Student: The target is bS20, a protein of the small ribosomal subunit, from a Clostridiales bacterium. Its sequence is: MPNIVSAKKRVQVAKIKTLRNNMIRSSYKSAIRKFEEALLTKDLNLVETNFKNAISKIDKAKSKGVLKANTAARKKATLARKLNNNAK

The starting binder is a nanobody, numbered sequentially along its chain: QVQLQESGGGLVQPGGSLRLSCAASGFTLSSGAMRWYRQAPGEEREFVAFIYLLIGITNYADSVKGRFTISRDNGKNTLYLQMNSLKPEDTAVYFCVAALSGGGDSWGQGTQVTVSS

Modelled complex:
């Protein structure tokens, strides 16, 4: 029965990777939402802090292969544009 | 109490340079945005430049890009505006502006810059 045991281990590893990837997606999406909410408060200190956190989570998602490089770059460019317009 | 004091303004010929200083008290230049605005007589206040202090991102009005540089010295708790290649249309009172925690802004009293031959 070694093939049945190996198949069960491969399914369990796949489930763990799926859960990890979903947590990474949830993390960068949550950080982006918090930054966008901070933009509405006119608290530029909170805006800057949440921007830095969102960039960090997007970079982590890219590093873990959850986001492709081009997608990560576009998401960061969108946040940077909002950040720059908010300081005026 | 957050207070901002600008200095370094004066009379300068076209093509000249000035460096404005903004000494901050009542807070440390560590996060948030610091800005320079200017106002010519009879005009609305105009954005000149900003810096996000924690992440170091800067931006400039199109009219001053390539000529003005915003910077800071955290050890002196001071914001700077280096103004090069000055033009008569740069004549204005220049204000340092700090973003406050929880929203709102603190404004300095302003320093006069006059560019005239």
């Amino acid at each position: 029965m070694p093939n049945i045991v190996s198949a069960k281990k491969r399914v369990q590893v796949a489930k763990i990777k799926t859960l990890r990837n979903n947590m990474i997606r949830s993390s960068y999406k949550s950080a982006i939402r918090k930054f966008e909410e901070a933009l509405l408060t006119k608290d530029l200190n909170l805006v800057e802090t949440n921007f830095k956190n969102a960039i960090s989570k997007i970079d982590k998602a890219k590093s873990k292969g959850v986001l492709k490089a081009n997608t990560a770059a576009r998401k960061k460019a969108t946040l940077a544009r909002k950040l720059n317009n908010n300081a005026k | 109490q957050v207070q901002l004091q600008e200095s370094g303004g004066g009379l300068v010929q076209p093509g000249g340079s000035l460096r404005l200083s903004c000494a901050a008290s009542g807070f440390t230049l560590s996060s948030g945005a610091m800005r320079w605005y200017r106002q010519a007589p009879g005009e609305e206040r105009e954005f000149v430049a900003f810096i996000y202090l924690l992440i170091g991102i800067t931006n400039y009005a199109d009219s001053v890009k390539g000529r003005f540089t915003i910077s800071r010295d955290n050890g002196k708790n001071t914001l700077y505006l280096q103004m090069n290649s000055l033009k008569p249309e740069d004549t204005a009172v220049y204000f340092c502006v700090a973003a406050l925690s929880g929203g709102g802004d603190s404004w300095g009293q302003g320093t006069q810059v006059t560019v005239s031959s």

Where does it sit?

Tutor: On a mostly helical site, formed by target residues K42 to K52 and A80 to K88. Every structure and binding outcome here comes from computation rather than experiment.

Student: The first candidate is F50T+G103N. Binder F50, in CDR2, packs against target N84 and A87, while G103, in CDR3, grazes K42 and D43. How does its affinity compare with the start?

Tutor: It is predicted to fall far short, with no reliable pose. Threonine may cover too little of the ring's footprint, but either substitution could be responsible.

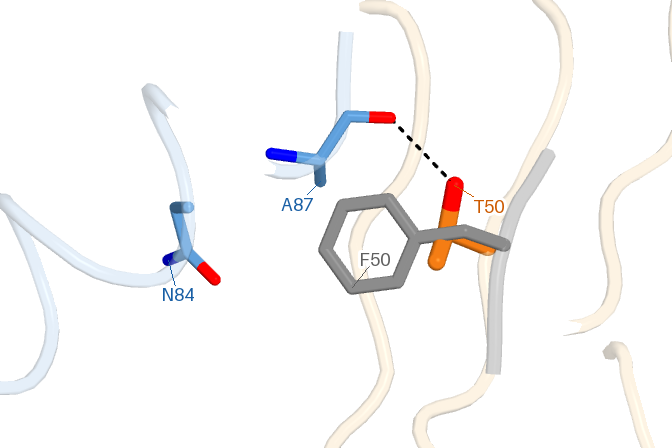
F50T beside target N84 and A87, with the old side chain gray, the new one orange and target residues blue. Only one of the repeated predictions is pictured each time, with dashes for its possible hydrogen bonds; the text goes by what most predictions agree on, which may be fewer bonds.

Student: How does G103E alone fare, at that same glancing contact?

Tutor: Worse in the prediction, and its placement is uncertain. Glutamate might be repelled by target D43, or the loop may need glycine's flexibility.

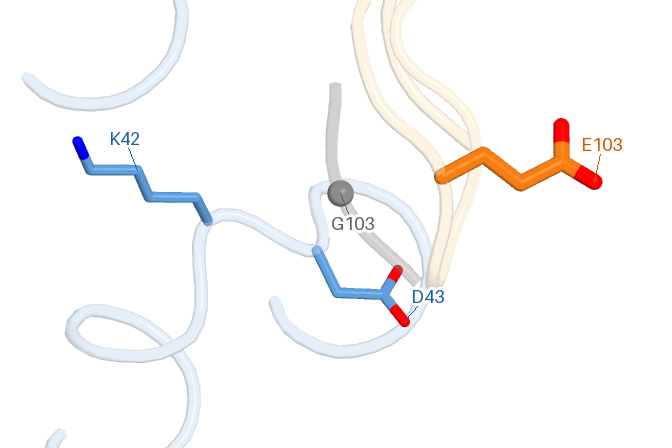
G103E, overlaid on the earlier pose, near target K42 and D43.

Student: Binder L54 and I55, in CDR2, both hydrogen-bond to target E48 through their backbones and pack against E48 and K52; I55 also meets F51. Is L54Y+I55E deleterious?

Tutor: Yes, severely so in the model, which finds no convincing pose. A carboxylate near E48 and F51 is a plausible cause, though tyrosine's bulk could also matter.

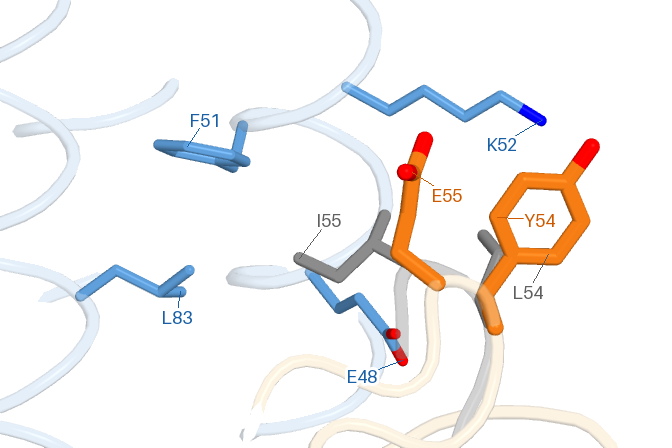
L54Y+I55E, overlaid on the earlier pose, with target E48, F51, K52 and L83.

Student: Binder Y52, also in CDR2, lies against target E48, L83 and A87 and hydrogen-bonds to the L83 backbone. How does Y52H change affinity?

Tutor: It probably lowers it greatly, and no dependable pose emerges. The smaller, more polar ring may suit this largely nonpolar patch poorly.

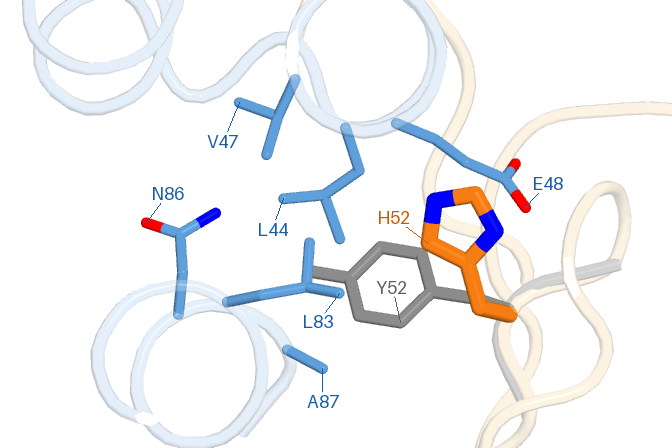
Y52H, overlaid on the earlier pose, among target L44, E48, L83 and A87.

Student: Y52M+N59H replaces the same tyrosine along with binder N59, a CDR2 residue brushing target N84. How does it compare with the running best?

Tutor: It is predicted to fall far short, without a settled pose. Flexible methionine may be a poor stand-in for a flat ring, although N59H clouds that inference.

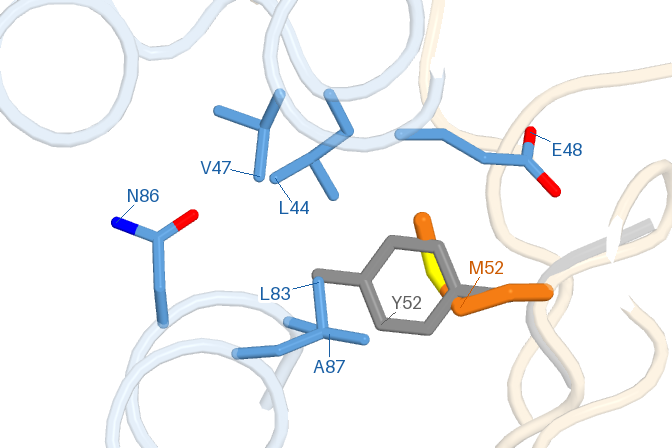
Y52M among target L44, E48, L83 and A87.

Student: Binder G32, in CDR1, makes backbone hydrogen bonds to target N45 and E48. How does G32Y fare?

Tutor: About equally in the prediction, so it is not kept. Tyrosine only skims those residues, while the backbone of binder A33 gains a bond to N45, perhaps compensating.

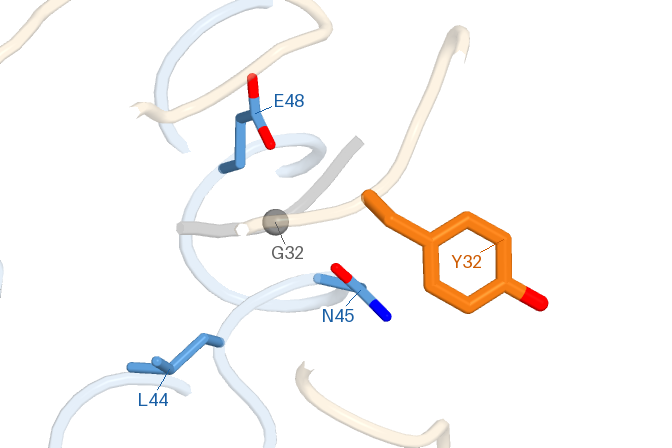
G32Y near target L44, N45 and E48.

Student: Is Y52F deleterious, given that it removes the hydroxyl from the residue bonded to target L83?

Tutor: No; it is predicted to be advantageous and becomes the running best. The ring still contacts E48, L83 and A87, and binder I57 now packs against L83. The hydrogen bond disappears, suggesting that it did not repay the cost of burying a polar group.

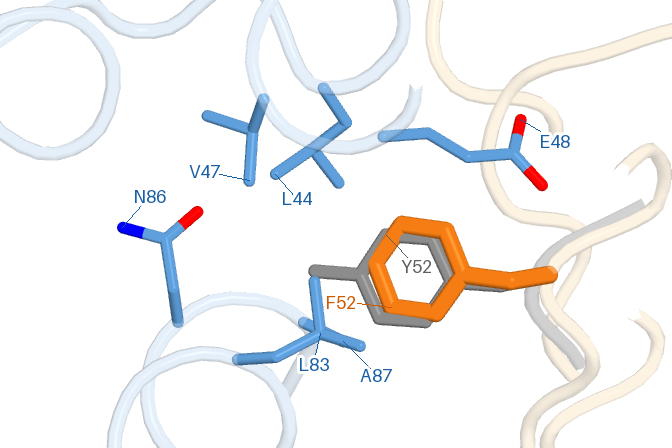
Y52F among target L44, E48, L83 and A87.

Student: How does I55V+A99S change affinity? Binder I55 touches target E48, F51 and K52, and A99, in CDR3, rests on L44.

Tutor: It probably raises it, and both substitutions are carried forward. Valine and serine keep the same partners, including the backbone bond to E48, so the contacts neither explain the gain nor assign the credit.

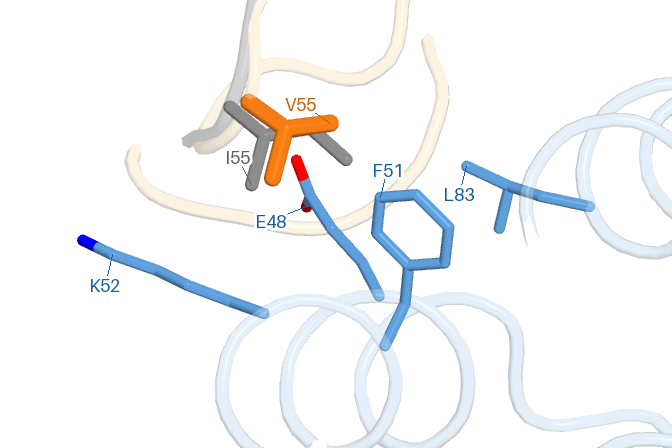
I55V beside target E48, F51, K52 and L83.

Student: F52L+V55I changes the ring on target E48, L83 and A87 and the valine on E48, F51 and K52. How does it compare with the running best?

Tutor: Its predicted affinity falls far short, with no trustworthy pose. Isoleucine was accommodated at 55 earlier, so losing the ring is the likelier cause.

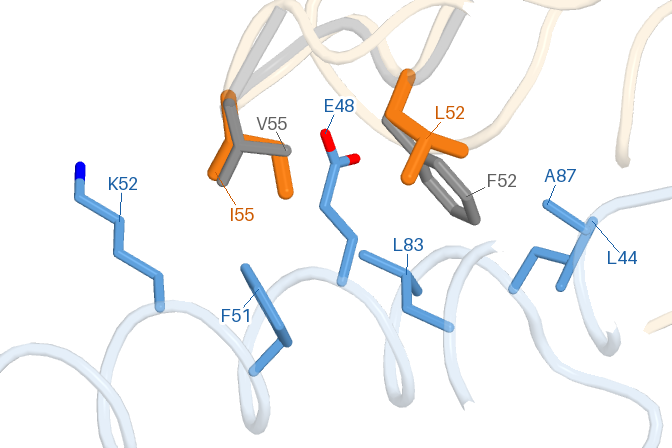
F52L+V55I with target L44, E48, F51, K52, L83 and A87.

Student: Binder G32 now has a backbone bond to target E48. How does G32W fare?

Tutor: Far worse in the model, which cannot place it reliably. Tyrosine was tolerated in an earlier design, so the larger double ring may exceed the available room.

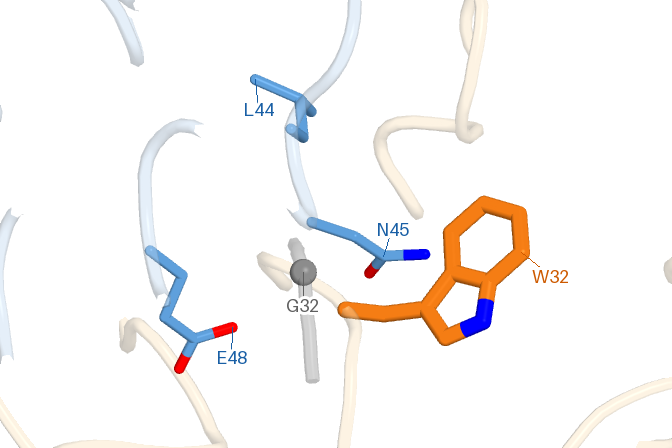
G32W near target L44, N45 and E48.

Student: In CDR2, binder I57 now packs against target F51, and N59 hardly reaches N84. Is I57M+N59D deleterious?

Tutor: No; the pair is predicted to help and joins the running best. M57 lies against A80, L83 and N84. D59 hydrogen-bonds to N84, packs against it and K88, and forms a salt bridge with K88. Binder G104 also gains a backbone bond with target K42. Methionine's reach and aspartate's complementary charge could both contribute.

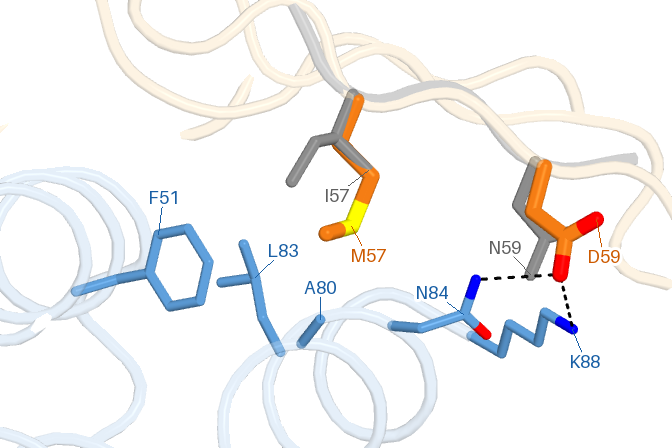
I57M+N59D with target F51, A80, L83, N84 and K88.

Student: How does R35M+M57H change affinity? Binder R35, in CDR1, lightly touches target L44 and A87, while M57 covers A80, L83 and N84.

Tutor: It probably lowers it sharply, leaving no credible pose. Histidine may fit the nonpolar patch badly, or arginine may matter because it bonds to the A87 backbone in some models.

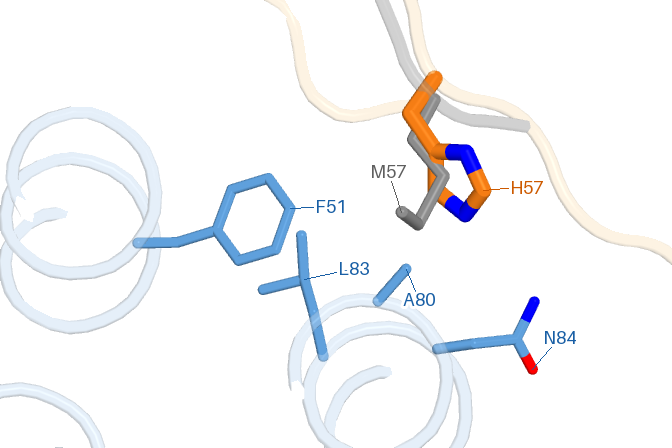
M57H, overlaid on the earlier pose, with target F51, A80, L83 and N84.

Student: Binder S101, in CDR3, just brushes target D43 and N45. How does S101A compare with the running best?

Tutor: It matches it closely in the prediction and is not kept. Alanine makes the same faint contacts, so the hydroxyl seems to contribute little.

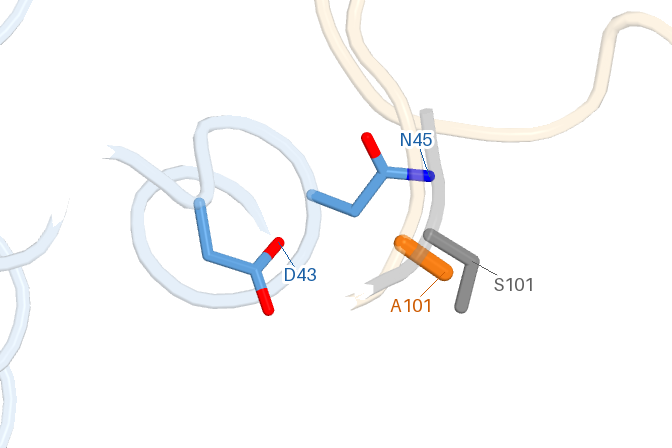
S101A near target D43 and N45.

Student: Binder L53, in CDR2, bonds to target E48 through its backbone. How does L53K fare?

Tutor: It is predicted to fare better, and is kept. The backbone bond remains. Binder L29 and S31 gain packing against target N45, and L100 a backbone bond to it, while the binder loses V55's contact with K52, S99's bond to N45 and G104's to K42. Positive charge near E48 may help, but no salt bridge appears, so the reason is uncertain.

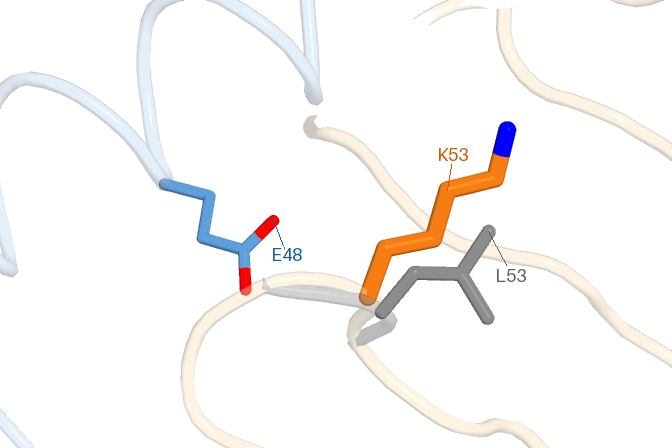
L53K beside target E48.

Student: Binder F52 now contacts target L44, E48, L83 and A87. Is F52H deleterious?

Tutor: Yes, strongly so in the prediction, with no clear pose. As with Y52H, it appears that a ring is insufficient if it is small and polar.

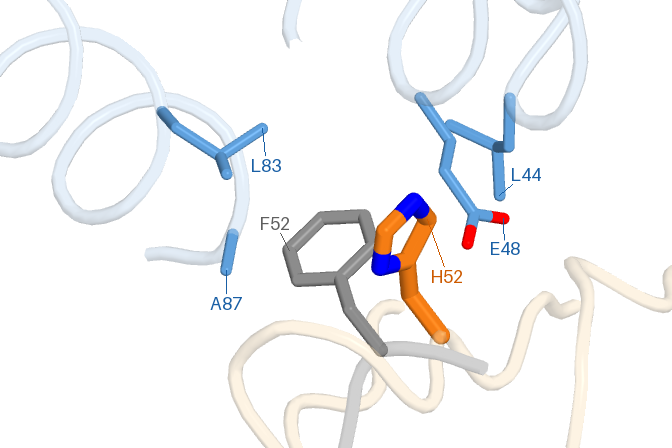
F52H among target L44, E48, L83 and A87.

Student: How does F50L+F52I change affinity? It replaces that ring and binder F50, which lies on target N84, A87 and K88.

Tutor: It probably lowers it greatly, and the pose is unresolved. Branched side chains stay nonpolar but may lack the breadth of the rings; their separate effects are unknown.

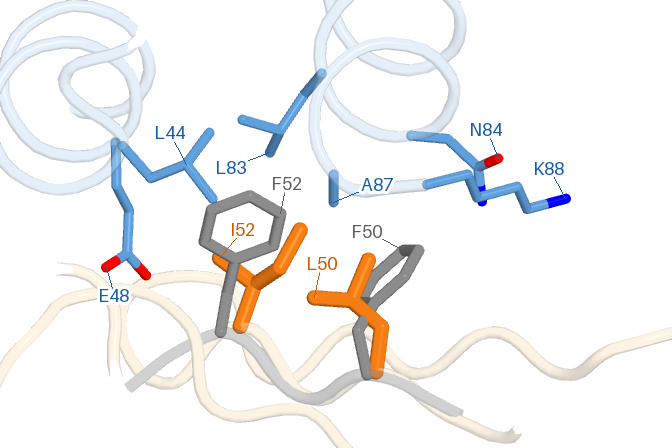
F50L+F52I, overlaid on the earlier pose, with target L44, E48, L83, N84, A87 and K88.

Student: Which design is best overall?

Tutor: The one carrying Y52F+L53K+I55V+I57M+N59D+A99S, predicted to bind far better than the start, with a confidently modelled interface: QVQLQESGGGLVQPGGSLRLSCAASGFTLSSGAMRWYRQAPGEEREFVAFIFKLVGMTDYADSVKGRFTISRDNGKNTLYLQMNSLKPEDTAVYFCVASLSGGGDSWGQGTQVTVSS

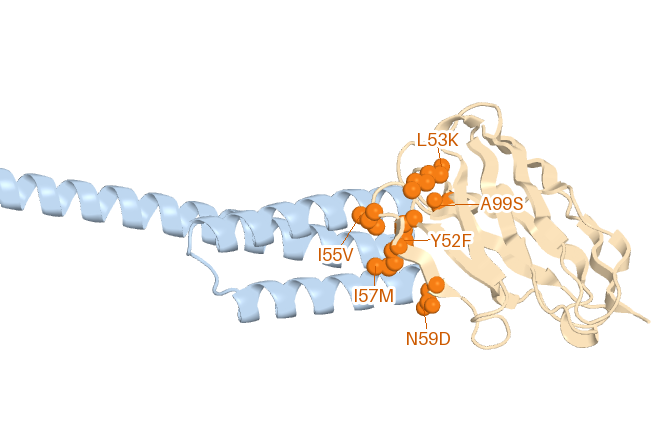
The final complex, with the target pale blue, the binder pale orange and side chains differing from the start as orange spheres.

Student: What does this target want from a binder?

Tutor: The predictions favor an interface centred on CDR2. The clearest preference is phenylalanine at binder position 52, against target L44, E48, L83 and A87. Backbone bonds from binder positions 32 and 53 to 55 hold target E48, and lysine is favored at 53.

Evidence from paired substitutions supports keeping F50 and L54, with a compact nonpolar residue at 55, methionine at 57 against target L83, aspartate at 59 facing target K88, and a small residue at 99.

The predictions argue against histidine at 52, tryptophan at 32 and glutamate at 103. Less certainly, they discourage nonaromatic residues at 50 or 52, negative charge at 55, histidine at 57 and removing R35.